Q: What are the two sequences?
The target, Immunity protein 22 from Lachnospiraceae, reads: MADKNGTRISYVEEDYLSLWLCKTESEEVLYQYVEKDYKVDDCEEIKFQLGRDFNIYWYDEDFFEASFSDSLKGWDLLEGHSYIENLLPILKEKYQDVINDTYNGVIIFYNFKYDGNVMEIKNDKYGYFRFIGSFEYQY
The starting design, a 63-residue minibinder, reads: MYRWVRVRIILFIRRRGIERKIYGKHLIEVPVSGRNLHAAAVERVRENLAGRDYDRLEVEIVN

The two are predicted to dock like this:
Amino acid sequence: MADKNGTRISYVEEDYLSLWLCKTESEEVLYQYVEKDYKVDDCEEIKFQLGRDFNIYWYDEDFFEASFSDSLKGWDLLEGHSYIENLLPILKEKYQDVINDTYNGVIIFYNFKYDGNVMEIKNDKYGYFRFIGSFEYQY
Amino acid sequence: MYRWVRVRIILFIRRRGIERKIYGKHLIEVPVSGRNLHAAAVERVRENLAGRDYDRLEVEIVN
């Protein structure tokens, strides 16, 4: 019997963004981790590897950004992403111990408030991924 | 007449001599009457990005 509450957990939430930092072998590997594979037509299957690892069923591709850099380090890695400039003081205050020079990639889902239990993943194929937090942002 | 097209975009932003690439995706409508689908997609993406600060844009249609 399908559970009466068989609704999947949805993290869609207006005016929040969710931030991951990562270390991947290349920008192509980063993109493969987050991109949806539409060959999977079953609406009950997770279509992207980040989702399989963090138990996320869906995100809005129109409200997503990612970046990869071998040269930018620490907080500079976030430069250029939409709406991030106003969040930097909060990030520096609360997440200084998490941000270090080993990361080379950023993933942001906008209008999205992840609050799941998985905080970090070491994936042998894709690399290391750490959920940093979900933050309210303003257009 | 329009059709829906999914595109991968890369925004290039140059700051302090370092080029920054910001990757995203859009689902857009493009007119079917044009001869060059890619050019129509680029034009639509530029309209969607009006007001966003960037130096260069690359658009790739994905299937």
């Amino acid at each position: 019997m399908a559970d009466k509450n068989g609704t999947r957990i949805s993290y869609v939430e207006e005016d929040y963004l969710s931030l991951w930092l990562c270390k991947t072998e290349s920008e192509e590997v980063l993109y493969q981790y987050v991109e949806k594979d539409y060959k999977v037509d079953d609406c009950e299957e997770i279509k992207f590897q980040l989702g399989r690892d963090f138990n996320i069923y869906w995100y809005d591709e129109d409200f997503f950004e990612a970046s990869f850099s071998d040269s930018l380090k620490g907080w500079d890695l976030l430069e250029g992403h939409s709406y991030i400039e106003n969040l930097l003081p909060i990030l520096k205050e609360k997440y200084q111990d998490v941000i270090n020079d080993t990361y080379n990639g950023v993933i942001i889902f906008y209008n999205f408030k992840y609050d799941g239990n998985v905080m970090e993943i070491k994936n042998d194929k894709y690399g290391y991924f750490r959920f940093i937090g979900s933050f309210e942002y303003q257009y | 007449m329009y059709r829906w097209v999914r595109v991968r975009i890369i925004l290039f932003i140059r700051r302090r001599g370092i080029e920054r690439k910001i990757y995203g995706k859009h689902l857009i409508e493009v007119p079917v009457s044009g001869r060059n689908l890619h050019a129509a997609a680029v034009e639509r993406v530029r309209e969607n990005l009006a007001g966003r600060d960037y130096d260069r844009l690359e658009v790739e249609i994905v299937n």
Where do they meet?

A: Two binder strands and nearby loops cover a site rich in acidic residues, including the target's Glu27, Glu35, Glu65 and Glu79. The second strand pairs with the target's backbone at Ala66. All structures and outcomes here are computer predictions of binding, with nothing measured.

Q: What happens with binder lysine 21 to arginine? That second-strand lysine forms a salt bridge with target Glu27.

A: The substitution is expected to help, and this mutant becomes the working design. Arg21 keeps the bridge, and its longer, broader side chain may meet the carboxylate more easily.

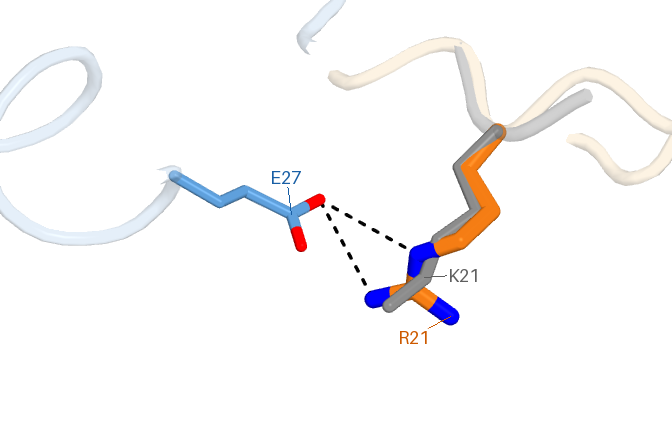
Lysine 21 to arginine beside Glu27, with the old side chain gray, the new one orange and target residues blue. Only one of the repeated predictions is pictured each time, with dashes for its possible hydrogen bonds; the text goes by what most predictions agree on, which may be fewer bonds.

Q: How about arginine 20 to histidine, isoleucine 22 to histidine and leucine 27 to lysine, along that strand? Arg20 hydrogen-bonds to target Ser67 and the backbone of Leu77 and Glu79. Ile22 rests against target Glu65, Gly80 and His81, while Leu27's backbone bonds to target Asp62.

A: Together they are expected to hurt badly. No reliable binding arrangement emerges. Histidine probably replaces neither arginine's reach nor isoleucine's nonpolar packing, though the effects cannot be separated.

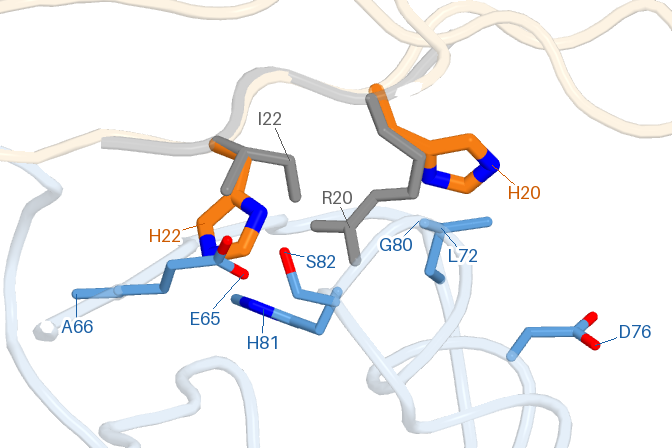
Arginine 20 and isoleucine 22 to histidine, laid onto the earlier pose near target Glu65, Leu72, Gly80 and His81.

Q: And binder lysine 25 to proline? The lysine touches target Glu35 and pairs with Glu61.

A: This should hurt greatly. Pro25 contacts target Phe64, but binder Leu27 loses its backbone bond to Asp62. Proline removes a charge and restricts the backbone, which may distort the strand.

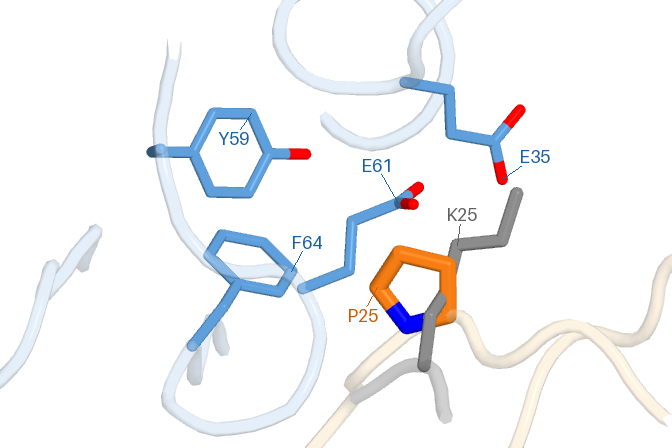
Lysine 25 to proline near target Glu35, Glu61 and Phe64.

Q: What about arginine 8 to tyrosine, on the binder's first strand, with arginine 21 to methionine? They form salt bridges with target Glu35 and Glu27, respectively.

A: The pair is expected to hurt severely. The binder's placement becomes uncertain, plausibly because two positive charges facing acidic partners vanish at once.

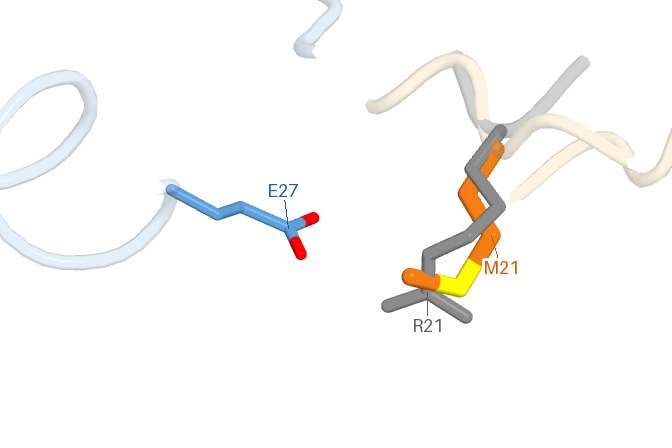
Arginine 21 to methionine beside target Glu27.

Q: Binder Tyr23 lies against target Tyr31, Glu35, Phe64 and Ala66, and hydrogen-bonds to Glu35. What does tyrosine 23 to histidine do?

A: It is expected to hurt a great deal. His23 keeps the backbone pairing with Ala66 and the Tyr31 contact, but bonds to target Glu27 instead of Glu35 and leaves Phe64. The smaller ring probably fills this patch poorly.

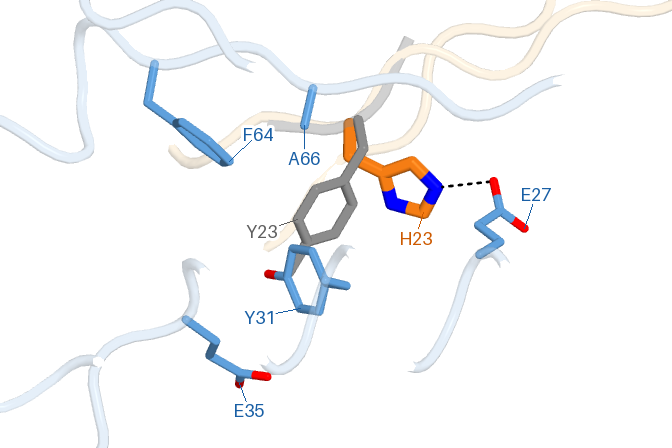
Tyrosine 23 to histidine among target Glu27, Tyr31, Glu35 and Phe64.

Q: Take arginine 52 to tryptophan, in a binder loop. The arginine pairs with target Glu65 and hydrogen-bonds to Ser82 and the Gly80 backbone.

A: Expect it to hurt heavily. The mutant has no dependable modelled position, suggesting that a bulky, neutral ring cannot stand in for this charged network.

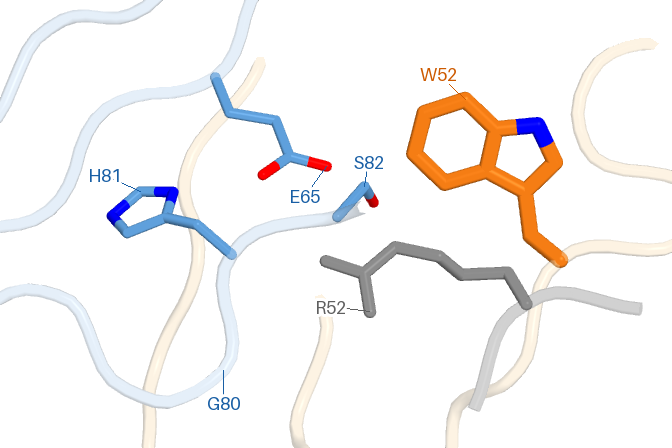
Arginine 52 to tryptophan near target Glu65, Gly80, His81 and Ser82.

Q: What of arginine 15 to phenylalanine with lysine 25 to valine? Arg15, on the first strand, bridges to target Glu85, and Lys25 to target Glu61.

A: Predicted binding is about unchanged, so the working design stays. Phe15 settles against target Leu72, Asp76 and Glu79, and Val25 against Glu61 and Phe64. The new packing may offset the lost salt bridges, which include binder Arg16's to Glu79.

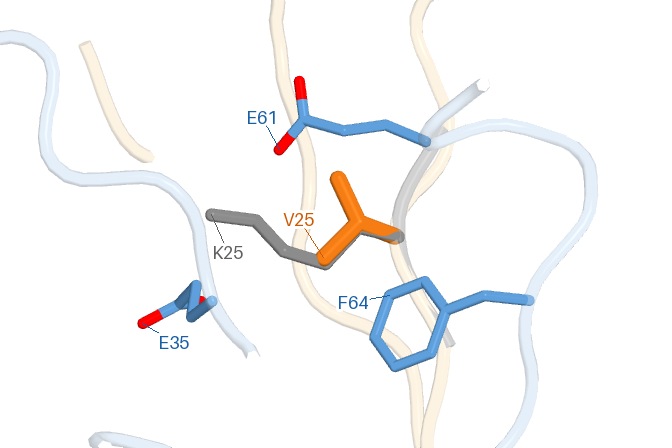
Lysine 25 to valine near target Glu35, Glu61 and Phe64.

Q: Suppose the binder takes arginine 8 to lysine, leucine 27 to glutamine and arginine 52 to glutamate. Their target partners include Glu35, Asp62 and Glu65, respectively.

A: That is expected to hurt sharply. Lys8 and Gln27 preserve the old interactions, while Glu52 makes no lasting contact. Charge reversal beside Glu65 is the likeliest cause, though it is not isolated.

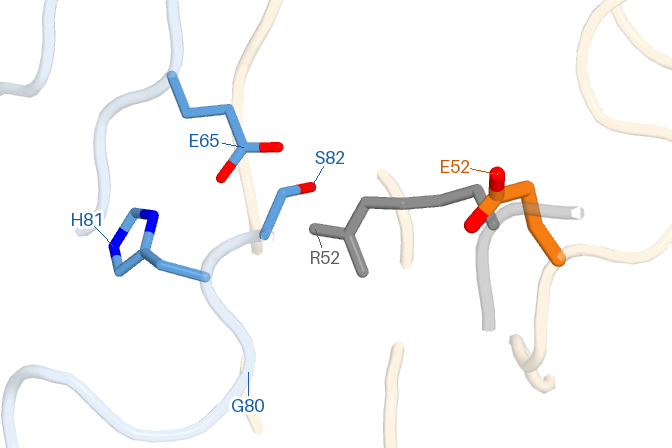
Arginine 52 to glutamate near target Glu65, Gly80 and Ser82.

Q: And arginine 20 to methionine with histidine 26 to aspartate? Arg20 bonds to target Ser67, Leu77 and Glu79, whereas His26 only grazes target Asp62.

A: These should hurt considerably. The binder sits differently, with Met20 against target Leu30, Tyr31, Ala66 and Ser67, and Asp26 lacking a stable partner. Losing arginine's hydrogen bonds may release the original arrangement.

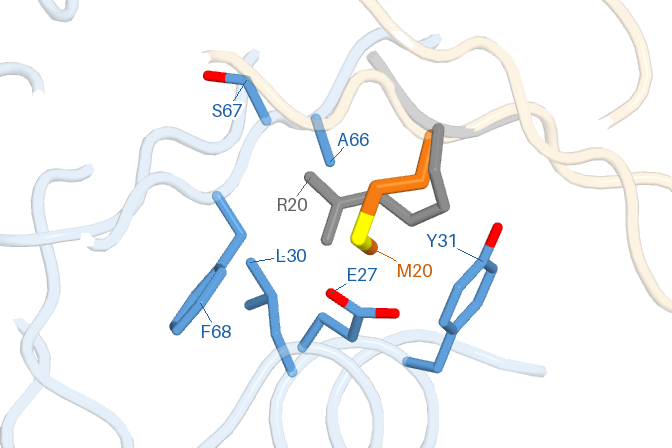
Arginine 20 to methionine near target Leu30, Tyr31, Ala66 and Ser67, with the old binder laid onto the new pose.

Q: On the first strand, what about arginine 6 to histidine and isoleucine 13 to valine? They rest on target Tyr38 and Gly80, respectively.

A: This pair is expected to help, and both join the working design. Each keeps its partner, and binder His26 now sits against target Asp62. Smaller side chains may fit more comfortably, but the contacts offer little explanation.

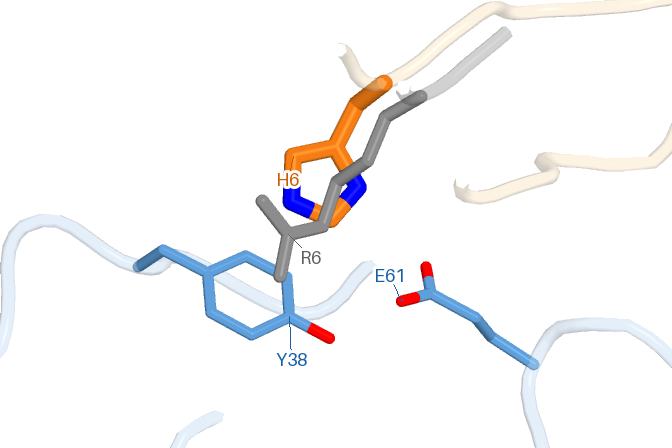
Arginine 6 to histidine near target Tyr38 and Glu61.

Q: How do arginine 8 to glutamine and isoleucine 18 to aspartate fare? Arg8 bridges to target Glu35, and Ile18, on the second strand, covers target Leu72, Asp76 and Glu79.

A: They are expected to hurt badly. Gln8 merely brushes Glu35, and Asp18 hardly reaches Leu72. Beyond the lost bridge and packing, the aspartate is probably repelled by its acidic surroundings.

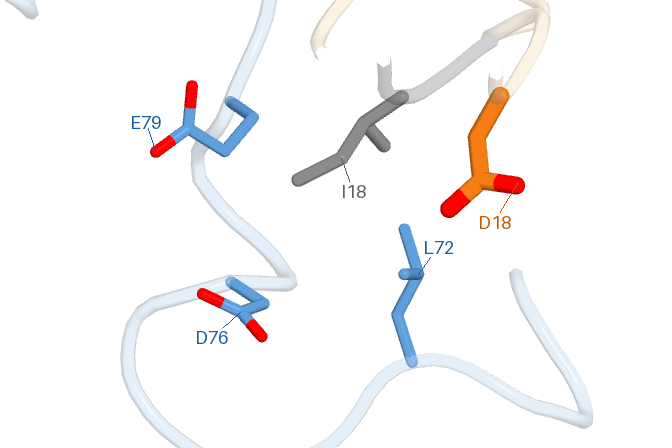
Isoleucine 18 to aspartate near target Leu72, Asp76 and Glu79.

Q: What about isoleucine 18 to glutamine at that same patch, with arginine 21 to lysine opposite target Glu27?

A: The combination should hurt. Lys21 retains the salt bridge, but Gln18 only skims target Leu72. Reduced packing and the return to the less favored lysine could both contribute.

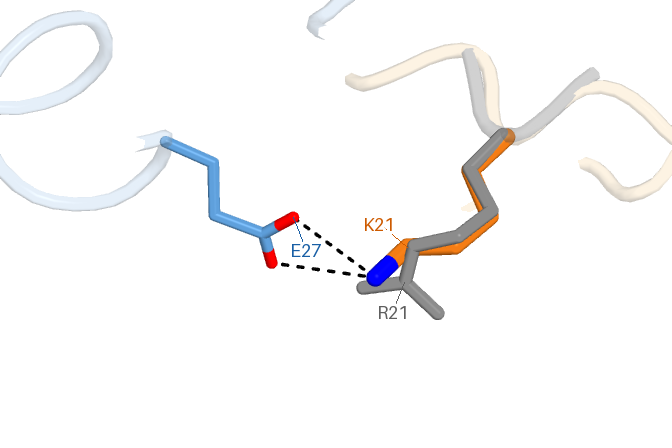
Arginine 21 to lysine beside target Glu27.

Q: Consider arginine 8 to phenylalanine with arginine 20 to methionine. The first pairs with target Glu35, and the second bonds to Ser67 and nearby target backbone.

A: This mutant is expected to hurt binding severely. It cannot be placed with confidence, presumably because nonpolar side chains supply neither the charges nor the hydrogen bonds.

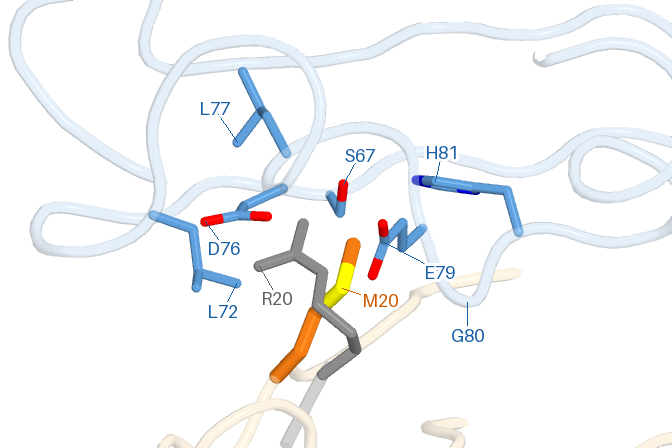
Arginine 20 to methionine near target Ser67, Leu72, Leu77 and Glu79.

Q: Binder Val13 sits on target Gly80. What does valine 13 to tyrosine bring?

A: It should hurt greatly. Tyr13 adds a hydrogen bond to Gly80's backbone, but binder Arg15 loses its bridge to target Glu85, and binder Ile18 and Tyr23 lose some packing. The large ring probably displaces its neighbors, costing more than the new bond returns.

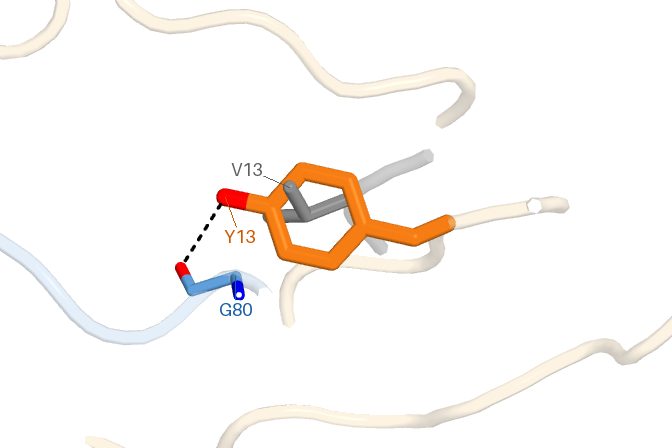
Valine 13 to tyrosine beside target Gly80.

Q: And isoleucine 10 to methionine with tyrosine 23 to alanine? Ile10, on the first strand, lightly touches target Tyr31, while Tyr23 spans the target's Tyr31, Glu35, Phe64 and Ala66.

A: Expect these to hurt. Met10 just grazes target Glu27 and Tyr31. Ala23 keeps Tyr31 and the backbone pairing but gives up Glu35 and Phe64, which may explain the decline.

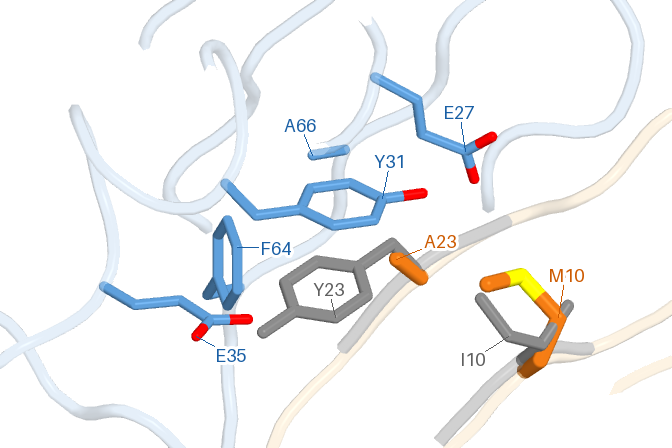
Tyrosine 23 to alanine and isoleucine 10 to methionine near target Tyr31, Glu35 and Phe64.

Q: What about arginine 21 to methionine with tyrosine 23 to phenylalanine? Arg21 bridges to target Glu27, and Tyr23 hydrogen-bonds to target Glu35.

A: They are expected to hurt. Phe23 preserves the ring's packing without that bond, and Met21 makes only faint contact with target Ala66 and Ser67. At least one of the lost polar interactions probably matters.

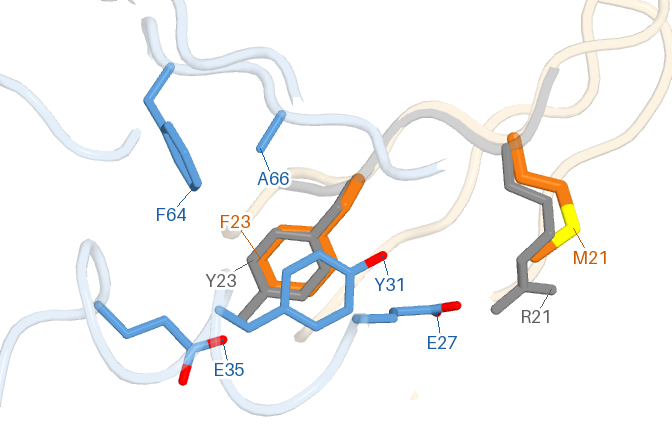
Tyrosine 23 to phenylalanine and arginine 21 to methionine near target Glu27, Tyr31, Glu35 and Phe64.

Q: Take isoleucine 10 to proline, isoleucine 18 to leucine and arginine 20 to glutamine. Ile10 brushes target Tyr31, and the other two lie against target Leu72 and Glu79, where Arg20 also hydrogen-bonds.

A: The set should hurt heavily. No trustworthy complex is predicted. Proline may disrupt the first strand, and glutamine may be too short for arginine's partners.

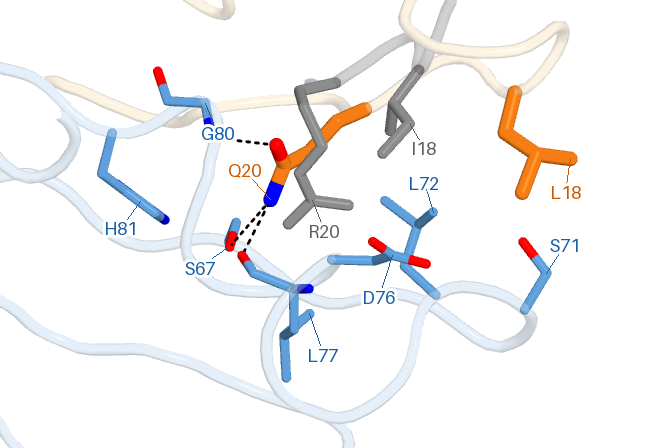
Arginine 20 to glutamine and isoleucine 18 to leucine near target Ser67, Leu72, Asp76 and Leu77.

Q: How about histidine 6 to leucine and arginine 15 to asparagine? His6 contacts target Tyr38, and Arg15 pairs with target Glu85.

A: They are expected to hurt a great deal. Leu6 moves to target Glu61 and Asn15 to Glu79, while binder Val13 and Ile18 lose packing. The binder seems to shift when both original contacts go.

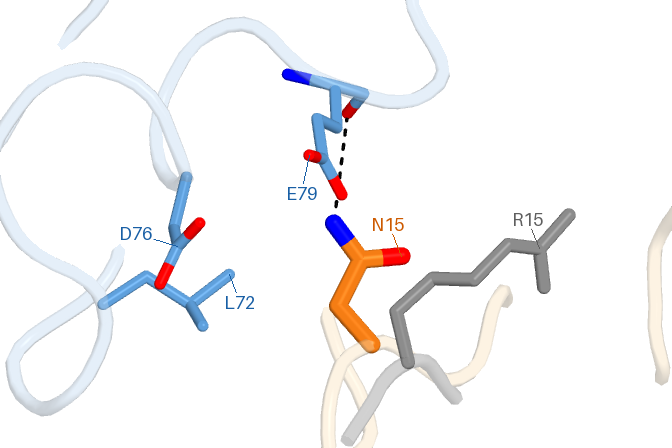
Arginine 15 to asparagine near target Leu72, Asp76 and Glu79, with the old binder laid onto the new pose.

Q: What happens with methionine 1 to glycine, glycine 24 to asparagine and histidine 26 to glutamine? Met1 has no regular target partner. On the second strand, Gly24 skims target Phe64 and His26 rests on target Asp62.

A: These are expected to help, and all enter the working design. Asn24 lies against Phe64 and hydrogen-bonds to the target backbone at Glu61 and Phe64. Gln26 keeps the Asp62 contact and Gly1 stays free, though binder Leu27 loses its backbone bond. Asn24's bonds are a plausible reason, but no mutant separates the three.

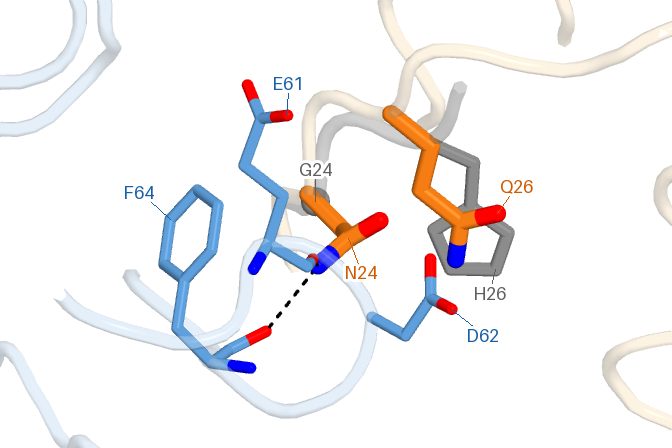
Glycine 24 to asparagine and histidine 26 to glutamine near target Glu61, Asp62 and Phe64.

Q: Which design is best overall?

A: That working design, which is predicted to bind far better than the start, with a confidently modelled interface. It carries Gly1, His6, Val13, Arg21, Asn24 and Gln26.
Its sequence is: GYRWVHVRIILFVRRRGIERRIYNKQLIEVPVSGRNLHAAAVERVRENLAGRDYDRLEVEIVN

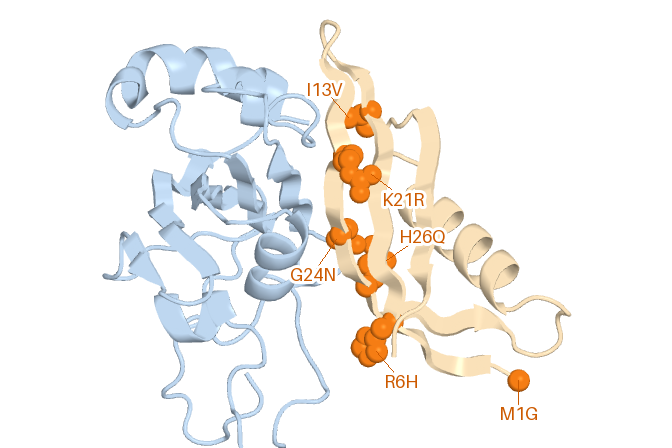
The final complex, with the target pale blue, the binder pale orange and side chains that differ from the start as orange spheres.

Q: So what does this target want from a binder?

A: The predictions favor a strand paired with target Ala66, surrounded by positive side chains. Binder Arg8, Arg21 and Arg52 meet target Glu35, Glu27 and Glu65, while Arg20 bonds to target Ser67 and nearby backbone. Single substitutions support arginine at 21 and 52, whereas the case for 8 and 20 rests on combined changes.

They also favor tyrosine at binder position 23, nonpolar packing at 18 and 22, a compact residue at 13 and probably asparagine at 24. The charges at 15 and 25 appear replaceable when new packing compensates. They argue against proline in the strands, a bulky ring over target Gly80, acidic residues facing the target's carboxylates, and neutral replacements for the central arginines.